# Reading a Basic, Greasy Groove: A Minibinder Against a Transaminase

Our target is a branched-chain-amino-acid transaminase from the sea cucumber *Stichopus japonicus*, possibly just one domain of it. The chemical problem is that the site is mixed. Target strands and helices supply positive charge through K52, K60, R62, R65, K71 and R72. Among those sit greasy patches, F54, F64 and P66, and alongside runs a loop, L109 to S111, whose backbone offers polar groups. A binder has to satisfy charge, grease and exposed backbone together.

Target sequence: MFGKNFSDHMFEVQWSKESGWEEPRIAPLHNLSLHPAATSLQYAIELFEGMKAFRGVDGKIRMFRPHHNMKRMRRSAKRAGLPTFDCDEFARCIAKLMCVDRDWVPKSLTSSMYIRPTLISTEPSIGVLPPIKPSSMSLLALSVPISHLEDSPRSPSWPTMSI

The binder is a 72-residue helical minibinder, and its starting sequence is our first reference.

Starting binder: MSLDDELFKIMFKLEEELQKTKDKEERAKLFAKFIRDVVNEFRKHGYSDEEIKEELIEFLSDYADELKDIFQ

Here is the predicted structure of the unmutated complex.
Amino acid sequence: MFGKNFSDHMFEVQWSKESGWEEPRIAPLHNLSLHPAATSLQYAIELFEGMKAFRGVDGKIRMFRPHHNMKRMRRSAKRAGLPTFDCDEFARCIAKLMCVDRDWVPKSLTSSMYIRPTLISTEPSIGVLPPIKPSSMSLLALSVPISHLEDSPRSPSWPTMSI
Amino acid sequence: MSLDDELFKIMFKLEEELQKTKDKEERAKLFAKFIRDVVNEFRKHGYSDEEIKEELIEFLSDYADELKDIFQ
Repeated sequence: MFGKNFSDHMFEVQWSKESGWEEPRIAPLHNLSLHPAATSLQYAIELFEGMKAFRGVDGKIRMFRPHHNMKRMRRSAKRAGLPTFDCDEFARCIAKLMCVDRDWVPKSLTSSMYIRPTLISTEPSIGVLPPIKPSSMSLLALSVPISHLEDSPRSPSWPTMSI
Repeated sequence: MSLDDELFKIMFKLEEELQKTKDKEERAKLFAKFIRDVVNEFRKHGYSDEEIKEELIEFLSDYADELKDIFQ
């Protein structure tokens, strides 16, 4: 089933203006709990990326162009006035997620693991204008195996256009 | 098919071909073809020559250790 067969775990870490980035964690995949007035819902204060991990012919799991995706996501965050993150640290967290879900990473030459890093604004706020500075955010990543013979999820189109 | 999907296919093809030979000359030819294929794919997606140069430097930096093994 294309794009709906999610792996067992997800990465998450919270950010707040008061404490900065909190402790990252890898947890079983779960639904988010958002206030209906969360500014991601009210003002589309969110962005995401698309990354790939694959199993090489030697059996090792590798990420494809991780520095590119992380730098692009950080640039998007900076342009949107959102908190930025250390690209190397986030890439290492995603690599750890792939280690935890290693049995999900396809061995096929025509398949890979698609990883969706996502940053969303979580503070509840409704007003005349969007908040100028964020108060709280969630940084997430989840993954799903994909076949390259089928359409993969498209590169980010809407966060790029909205920034 | 997205640029990232096409680049992934090109890279995986290179990995597959490198497993078939340890000859340094053949590996150099495989790498040269890989670079050409990557550049052509960027051009198909509208990248300028300057943008392609920047992307190639970043790409090669990500895989520096693996690339050293090709030419050992």

The structures and the binding outcomes here are all computed, so real experiments could disagree. The starting design also has no pose the modelling trusts, so at first we often cannot say what a residue touches.

## 1. E15F

We begin on helix 1 of the binder, swapping an acid for a large aromatic. With no trusted pose, the contacts of E15 are unknown.

Once E15F is introduced, the binder becomes neither tighter nor weaker, by prediction. The reference stays as it was. F15 has no reliable placement either, so the contacts offer no explanation.

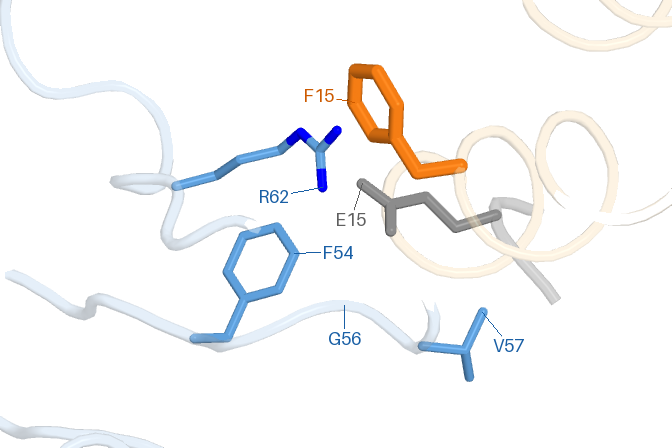
E15F in close-up, with the old side chain gray, the new one orange and target residues F54, G56, V57 and R62 blue. In every panel, a dashed line is a polar contact in that particular model; the discussion ignores those that don't recur across predictions.

## 2. D4L

D4 sits near the start of helix 1. This change trades its negative charge for a greasy side chain, and again the old contacts are unresolved.

D4L is worth a look, because it impairs predicted binding to the target. We keep the reference. L4 isn't reliably placed, so only charge offers a guess: losing an acid may hurt against a surface this basic.

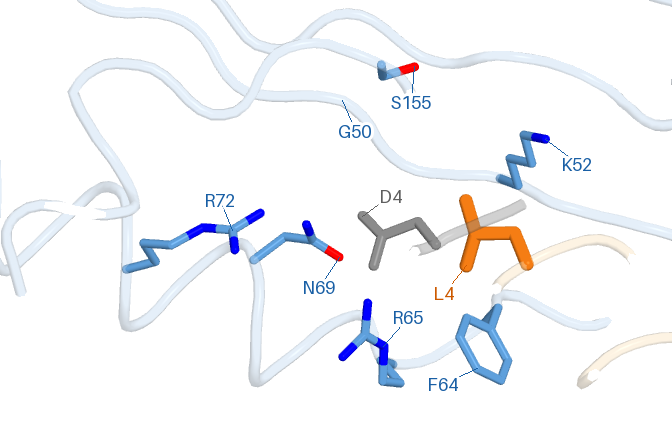
D4L in close-up, with target residues including K52, F64, R65 and R72.

## 3. M1T

Now the loop at the binder's very first residue. M1 is flexible and greasy, T1 is small and polar, and what M1 touches is unclear.

We score the M1T mutant, and the predicted verdict is inconsequential. The reference carries on unchanged. T1 finds no lasting partner on the target, which fits a chain end that contributes little.

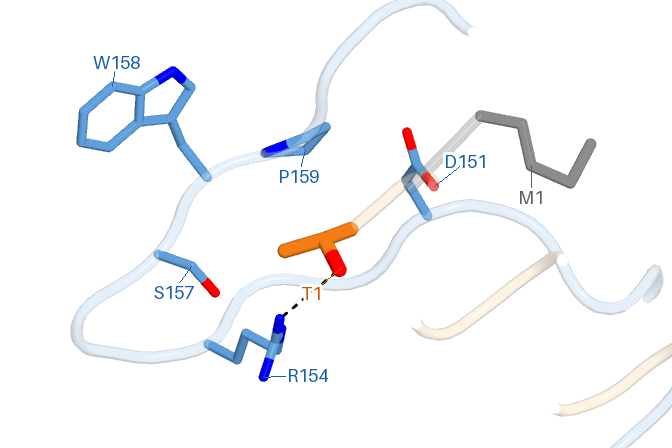
M1T in close-up, the old binder laid onto the new pose, with target residues including D151, R154 and W158.

## 4. L7I and Q19F

This mutant carries two changes on helix 1. L7I reshapes a greasy side chain, and Q19F replaces a polar one with an aromatic. Neither old residue has a contact we can trust.

Once L7I and Q19F are introduced, the binder becomes neither tighter nor weaker in the model, and the reference holds. I7 now rests against the target's F64, and F19 against its V57. Those are sensible greasy pairings, yet they bring no predicted gain, and we can't separate the two changes.

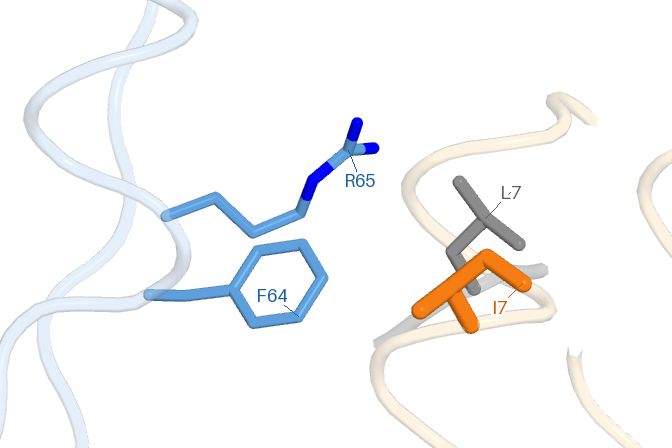
L7I in close-up, with target residues F64 and R65.

## 5. Y63W

We move to helix 3 of the binder, where one aromatic replaces another. The contacts of Y63 are unresolved.

Y63W is worth a look, because it doesn't move predicted binding to the target. The reference stays. W63 has no dependable position, but swapping aromatic for aromatic is a modest step, which may be why little happens.

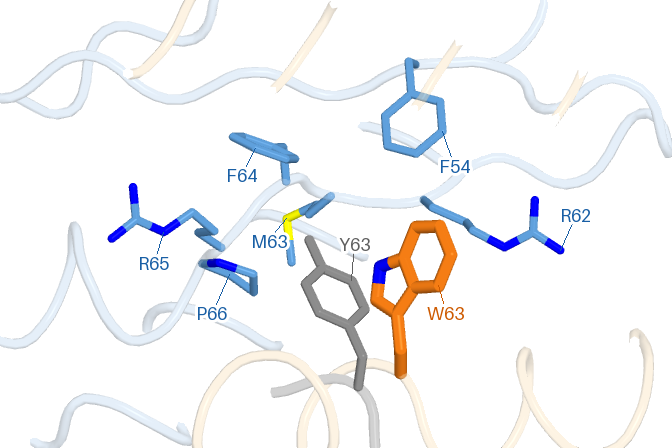
Y63W in close-up, with target residues including F54, R62, F64 and P66.

## 6. E66M

Also on helix 3, this change removes an acid and puts in a long, flexible, uncharged side chain. We can't say what E66 was touching.

We score the E66M mutant, and the predicted verdict is beneficial. It becomes the new reference. M66 makes only glancing contact with the target's R62, which is too little to account for the gain, so the cause stays open.

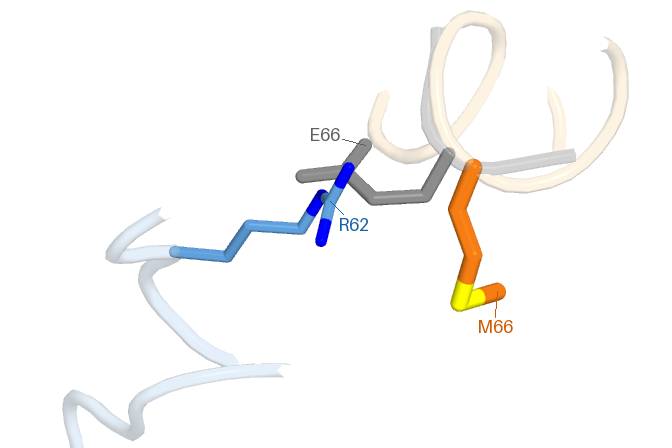
E66M in close-up, the old binder laid onto the new pose, with target residue R62.

## 7. D62E

D62, on helix 3, brushes lightly against the target's R65, P66 and H67. The change keeps the charge and lengthens the side chain.

Once D62E is introduced, the binder becomes neither tighter nor weaker, as modelled. The reference keeps D62. E62 lies against P66 and H67 and hydrogen-bonds to H67, both its side chain and its backbone. That looks richer on paper, but the prediction gives it no credit. With the acid kept, the overall character is probably much the same.

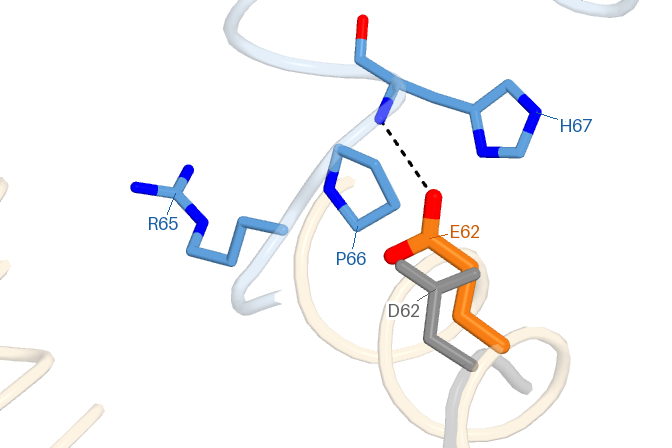
D62E in close-up, with target residues R65, P66 and H67.

## 8. D65E

D65 on helix 3 forms a salt bridge with the target's K60. Here too the acid stays and the side chain grows longer.

D65E is worth a look, because it doesn't move expected binding to the target. We hold on to D65. E65 settles on no lasting partner, so the K60 bridge vanishes without a predicted penalty. Perhaps that bridge carries little weight in this pose.

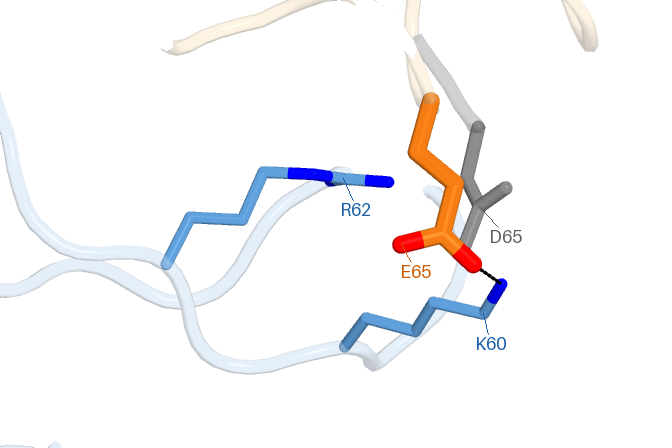
D65E in close-up, with target residues K60 and R62.

## 9. E16M

Back on helix 1, E16 lies against L109, in the target's loop. The change swaps the acid for a greasy side chain of similar reach.

We score the E16M mutant, and the computed verdict is inconsequential. E16 remains in the reference. M16 rests on the same L109, so the contact is simply preserved, which fits the flat result.

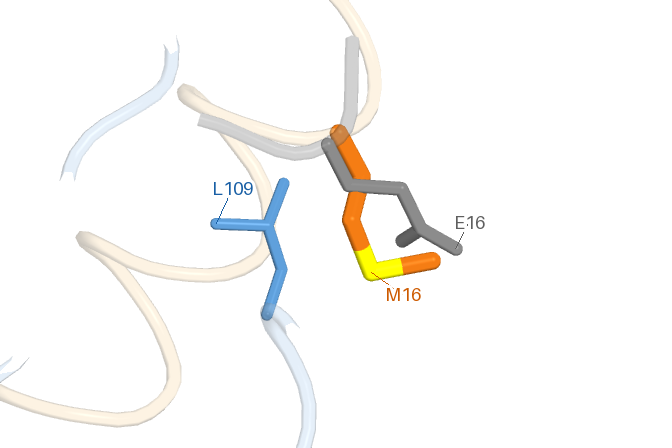
E16M in close-up, with target residue L109.

## 10. M66D

We return to helix 3 and the reference's M66, which only grazes R62. This change puts an acid there, one carbon shorter than the original glutamate.

Once M66D is introduced, the binder becomes neither tighter nor weaker, by prediction. M66 stays. D66 sits against R62 and forms a salt bridge with it, a natural match of opposite charges. The model may be weighing that bridge against the cost of stripping water from two charged groups.

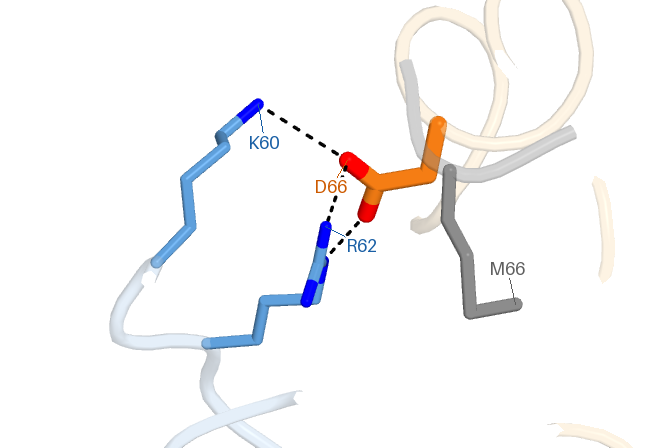
M66D in close-up, with target residues K60 and R62.

## 11. M1Y

At the binder's first residue again, M1 makes only passing contact with the target's P153. The change installs a large aromatic.

M1Y is worth a look, because it doesn't move modelled binding to the target, and the reference is unchanged. Y1 reaches nothing lasting. Elsewhere, the binder's D65 picks up a salt bridge with R62, but that doesn't shift the outcome. Like threonine before it, tyrosine suggests this end is mostly a bystander.

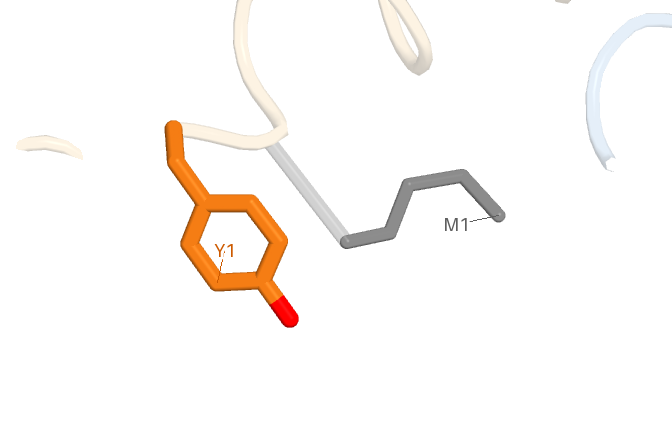
M1Y in close-up, the old binder laid onto the new pose, with no target residue close enough to be drawn.

## 12. E15I

On helix 1, E15 is now visible: it lies against F54 and hydrogen-bonds to the backbone of V57, both on the target. Isoleucine is greasy and cannot make that bond with its side chain.

We score the E15I mutant, and the predicted verdict is inconsequential. E15 stays. I15 nestles against F54, V57 and L109. Greasy contact may be making up for the lost hydrogen bond. Around it, F12 gains H148, Q19 trades V57 for L109, and D65 comes near the like-charged D58.

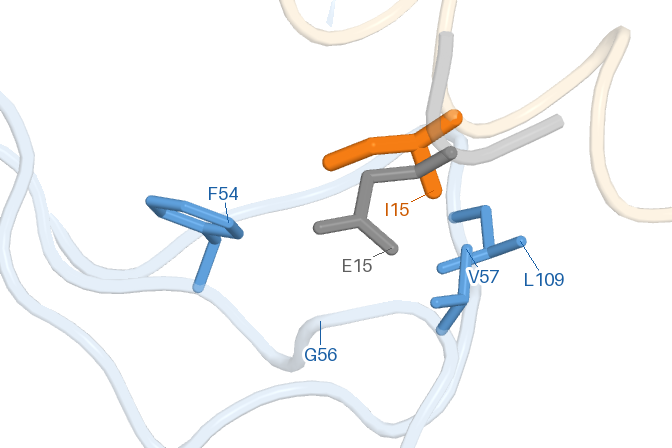
E15I in close-up, with target residues F54, G56, V57 and L109.

## 13. E16Q

E16 still rests on the target's L109. This time the change keeps the side chain's size and polarity but removes its charge.

Once E16Q is introduced, the binder becomes a tighter one, according to the prediction. Q16 enters the reference. It keeps its contact with L109 and adds a hydrogen bond to that residue's backbone. Methionine kept only the contact and gained nothing, so the neutral polar group is the likely difference. The binder's F12 also reaches H148, and E15 and Q19 reach L109.

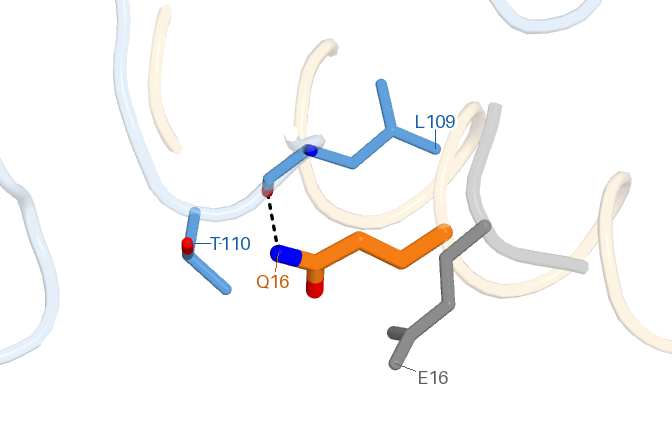
E16Q in close-up, with target residues L109 and T110.

## 14. F12Q

One helical turn back on helix 1, F12 spreads across the target's F54, L109, T110, S111 and H148. The change gives up that broad aromatic face for a slimmer, polar side chain.

F12Q is worth a look, because it greatly improves predicted binding to the target. Q12 joins the reference. It touches T110 and hydrogen-bonds to the backbone of S111, while F8 loses H148 and E15 loses L109. There are fewer contacts, yet a much better prediction. The likely reason is that a polar side chain suits this polar stretch of loop better than an aromatic ring.

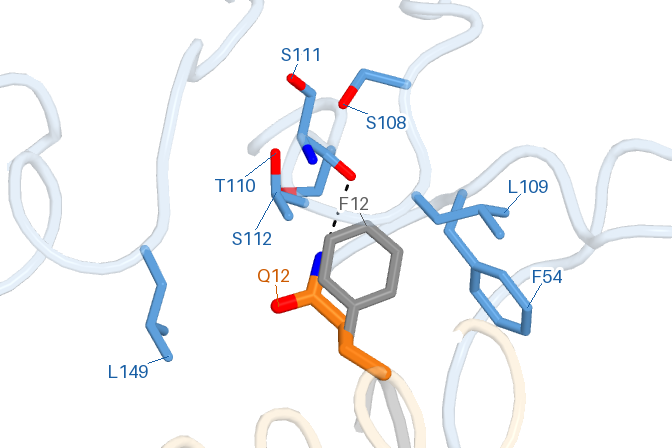
F12Q in close-up, with target residues including F54, L109, T110 and S111.

## 15. F59M and Y63M

Two changes land together on helix 3. F59 lies against the target's F64. Y63 covers R62 and F64 and hydrogen-bonds to the backbone of the target's own M63 and of R65. Both aromatics become methionine.

We score the F59M and Y63M mutant, and the computed verdict is beneficial. Both methionines go into the reference. M59 now rests on R65, while the binder's M63 holds nothing lasting. D65 loses its bridge to R62, and Q12 gains a hydrogen bond to the backbone of L109. On balance the visible contacts don't explain the gain, and we can't say which methionine matters.

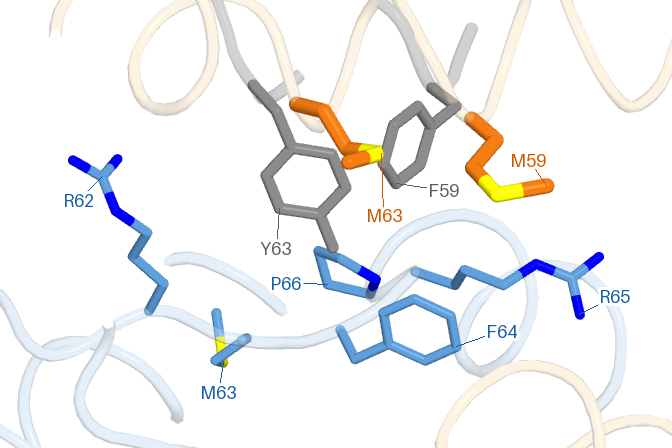
Y63M and F59M in close-up, with target residues including R62, F64, R65 and P66.

## 16. Q12W

Position 12 on helix 1 comes up again. Q12 hydrogen-bonds to the backbone of L109 and S111 and touches T110. The change brings in the largest aromatic of all.

Once Q12W is introduced, the binder becomes a much weaker one, by prediction, so Q12 stays. W12 covers F54 and L109 and keeps a hydrogen bond to the backbone of L109, but the bond to S111 is gone. E15 gains F54 and E58 gains K71, without rescuing it. As with phenylalanine, a bulky aromatic seems a poor match for this polar loop.

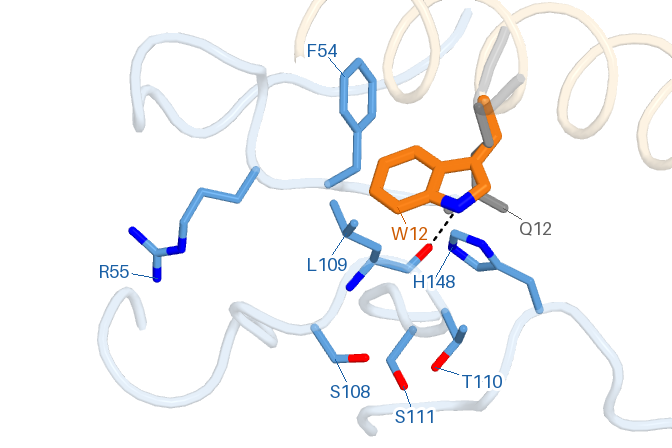
Q12W in close-up, with target residues including F54, L109, T110 and S111.

## 17. E15R

E15 on helix 1 now touches G56 and L109 and hydrogen-bonds to the backbone of V57. Arginine reverses its charge.

E15R is worth a look, because it impairs modelled binding to the target. E15 is retained. R15 rests on F54 and L109 and hydrogen-bonds to the backbone of R55, while Q12 loses T110 and Q16 loses its bond to L109. Neutral isoleucine was tolerated here, so the likely trouble is a positive charge brought to an already basic surface.

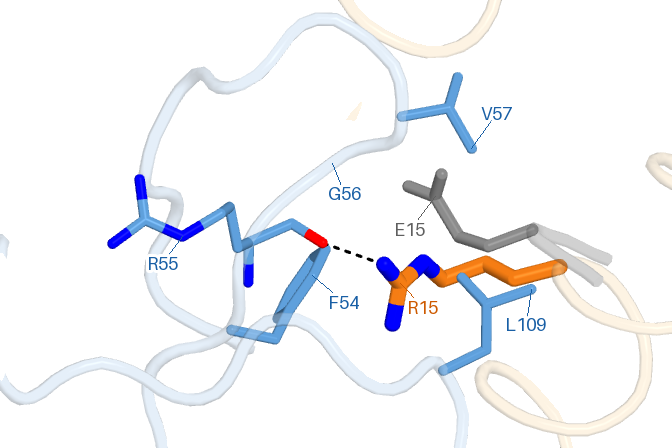
E15R in close-up, with target residues including F54, R55, V57 and L109.

## 18. D62L

On helix 3, D62 lies against P66 and hydrogen-bonds to H67. Leucine can do the first job but not the second.

We score the D62L mutant, and the predicted verdict is strongly detrimental. D62 remains. L62 still rests on P66, but the bond to H67 is lost. Glutamate, which kept an acid here, did no harm, so the polar, charged group is probably what counts.

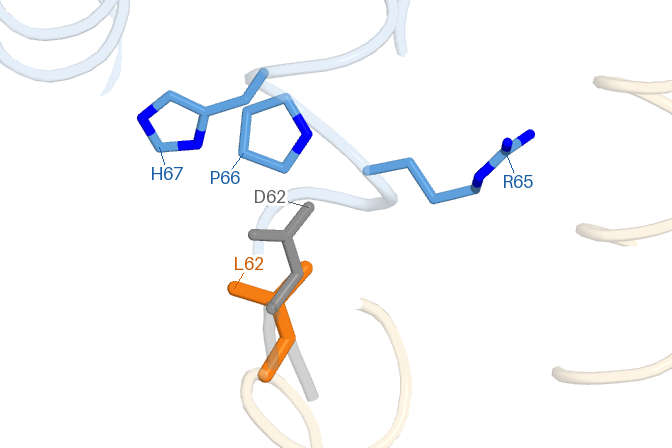
D62L in close-up, with target residues R65, P66 and H67.

## 19. E15F and D69I

This mutant pairs a change on each of two helices. E15 touches G56 and L109 and bonds to the backbone of V57. D69, near the end of helix 3, bridges to K60 and R62, though it also sits near the like-charged D58. Both acids become greasy.

Once E15F and D69I are introduced, the binder becomes a much weaker one in the model, and the reference stands. Neither new side chain is placed reliably. Losing an acid opposite K60 and R62 is a plausible cause. E15F alone made no difference in the starting design, but that was a different background, so the blame can't be assigned.

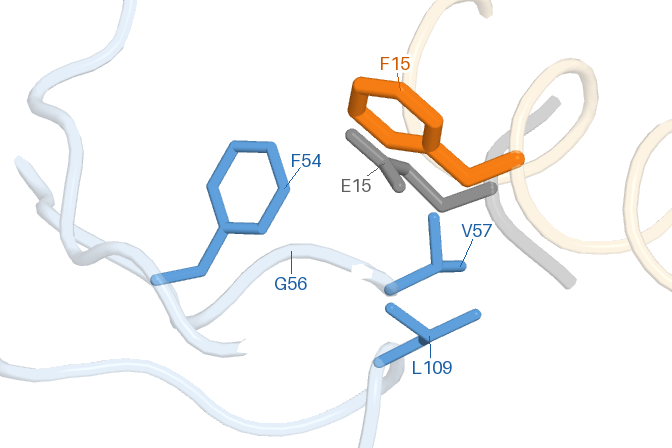
E15F in close-up, with target residues F54, G56, V57 and L109.

## What this target wants

The best design by prediction carries five changes, F12Q, E16Q, F59M, Y63M and E66M. It is predicted to bind far better than the start, and its modelled pose is now a confident one.

Final binder: MSLDDELFKIMQKLEQELQKTKDKEERAKLFAKFIRDVVNEFRKHGYSDEEIKEELIEMLSDMADMLKDIFQ

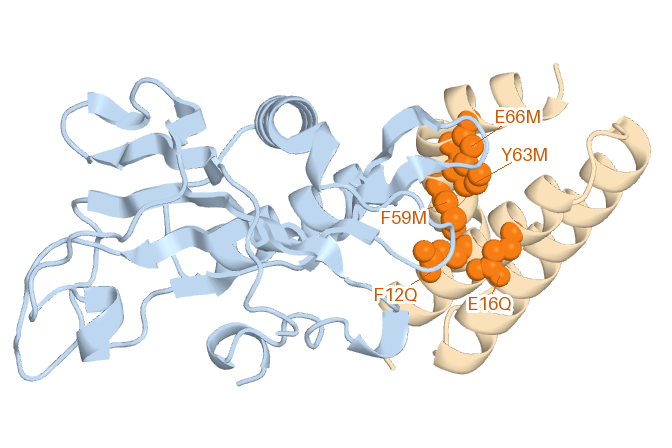
The whole final complex, target pale blue and binder pale orange, with the side chains that differ from the start as orange spheres.

The predictions favor a division of labor. On helix 1, positions 12 and 16 face the target's loop and want neutral, polar side chains that hydrogen-bond to the backbone of L109 and S111. Glutamine does this at both. Avoid large aromatics at 12, where phenylalanine and tryptophan both fare much worse.

Acids belong opposite the basic residues. D4 bridges to R65 and R72, D5 to K52, E55 to R65, E58 to K71 and D69 to K60 and R62. Only some of these were tested: leucine at 4 is predicted to weaken binding, and isoleucine at 69 was tried only alongside E15F. At 62, keep an acid, aspartate or glutamate, near H67, and avoid leucine. At 15, glutamate or isoleucine will do, but avoid arginine.

The greasy work falls to L7, F8 and M11, which cover F54 and F64. At 59 and 63, paired methionines are favored over the original aromatics, though their shares are unknown. At 66, methionine beats glutamate but merely equals aspartate, so charge alone doesn't settle it. Position 1 appears free to vary.

The broader lesson is that more contact is not always better. In these predictions, matching the character of the surface matters more than covering it.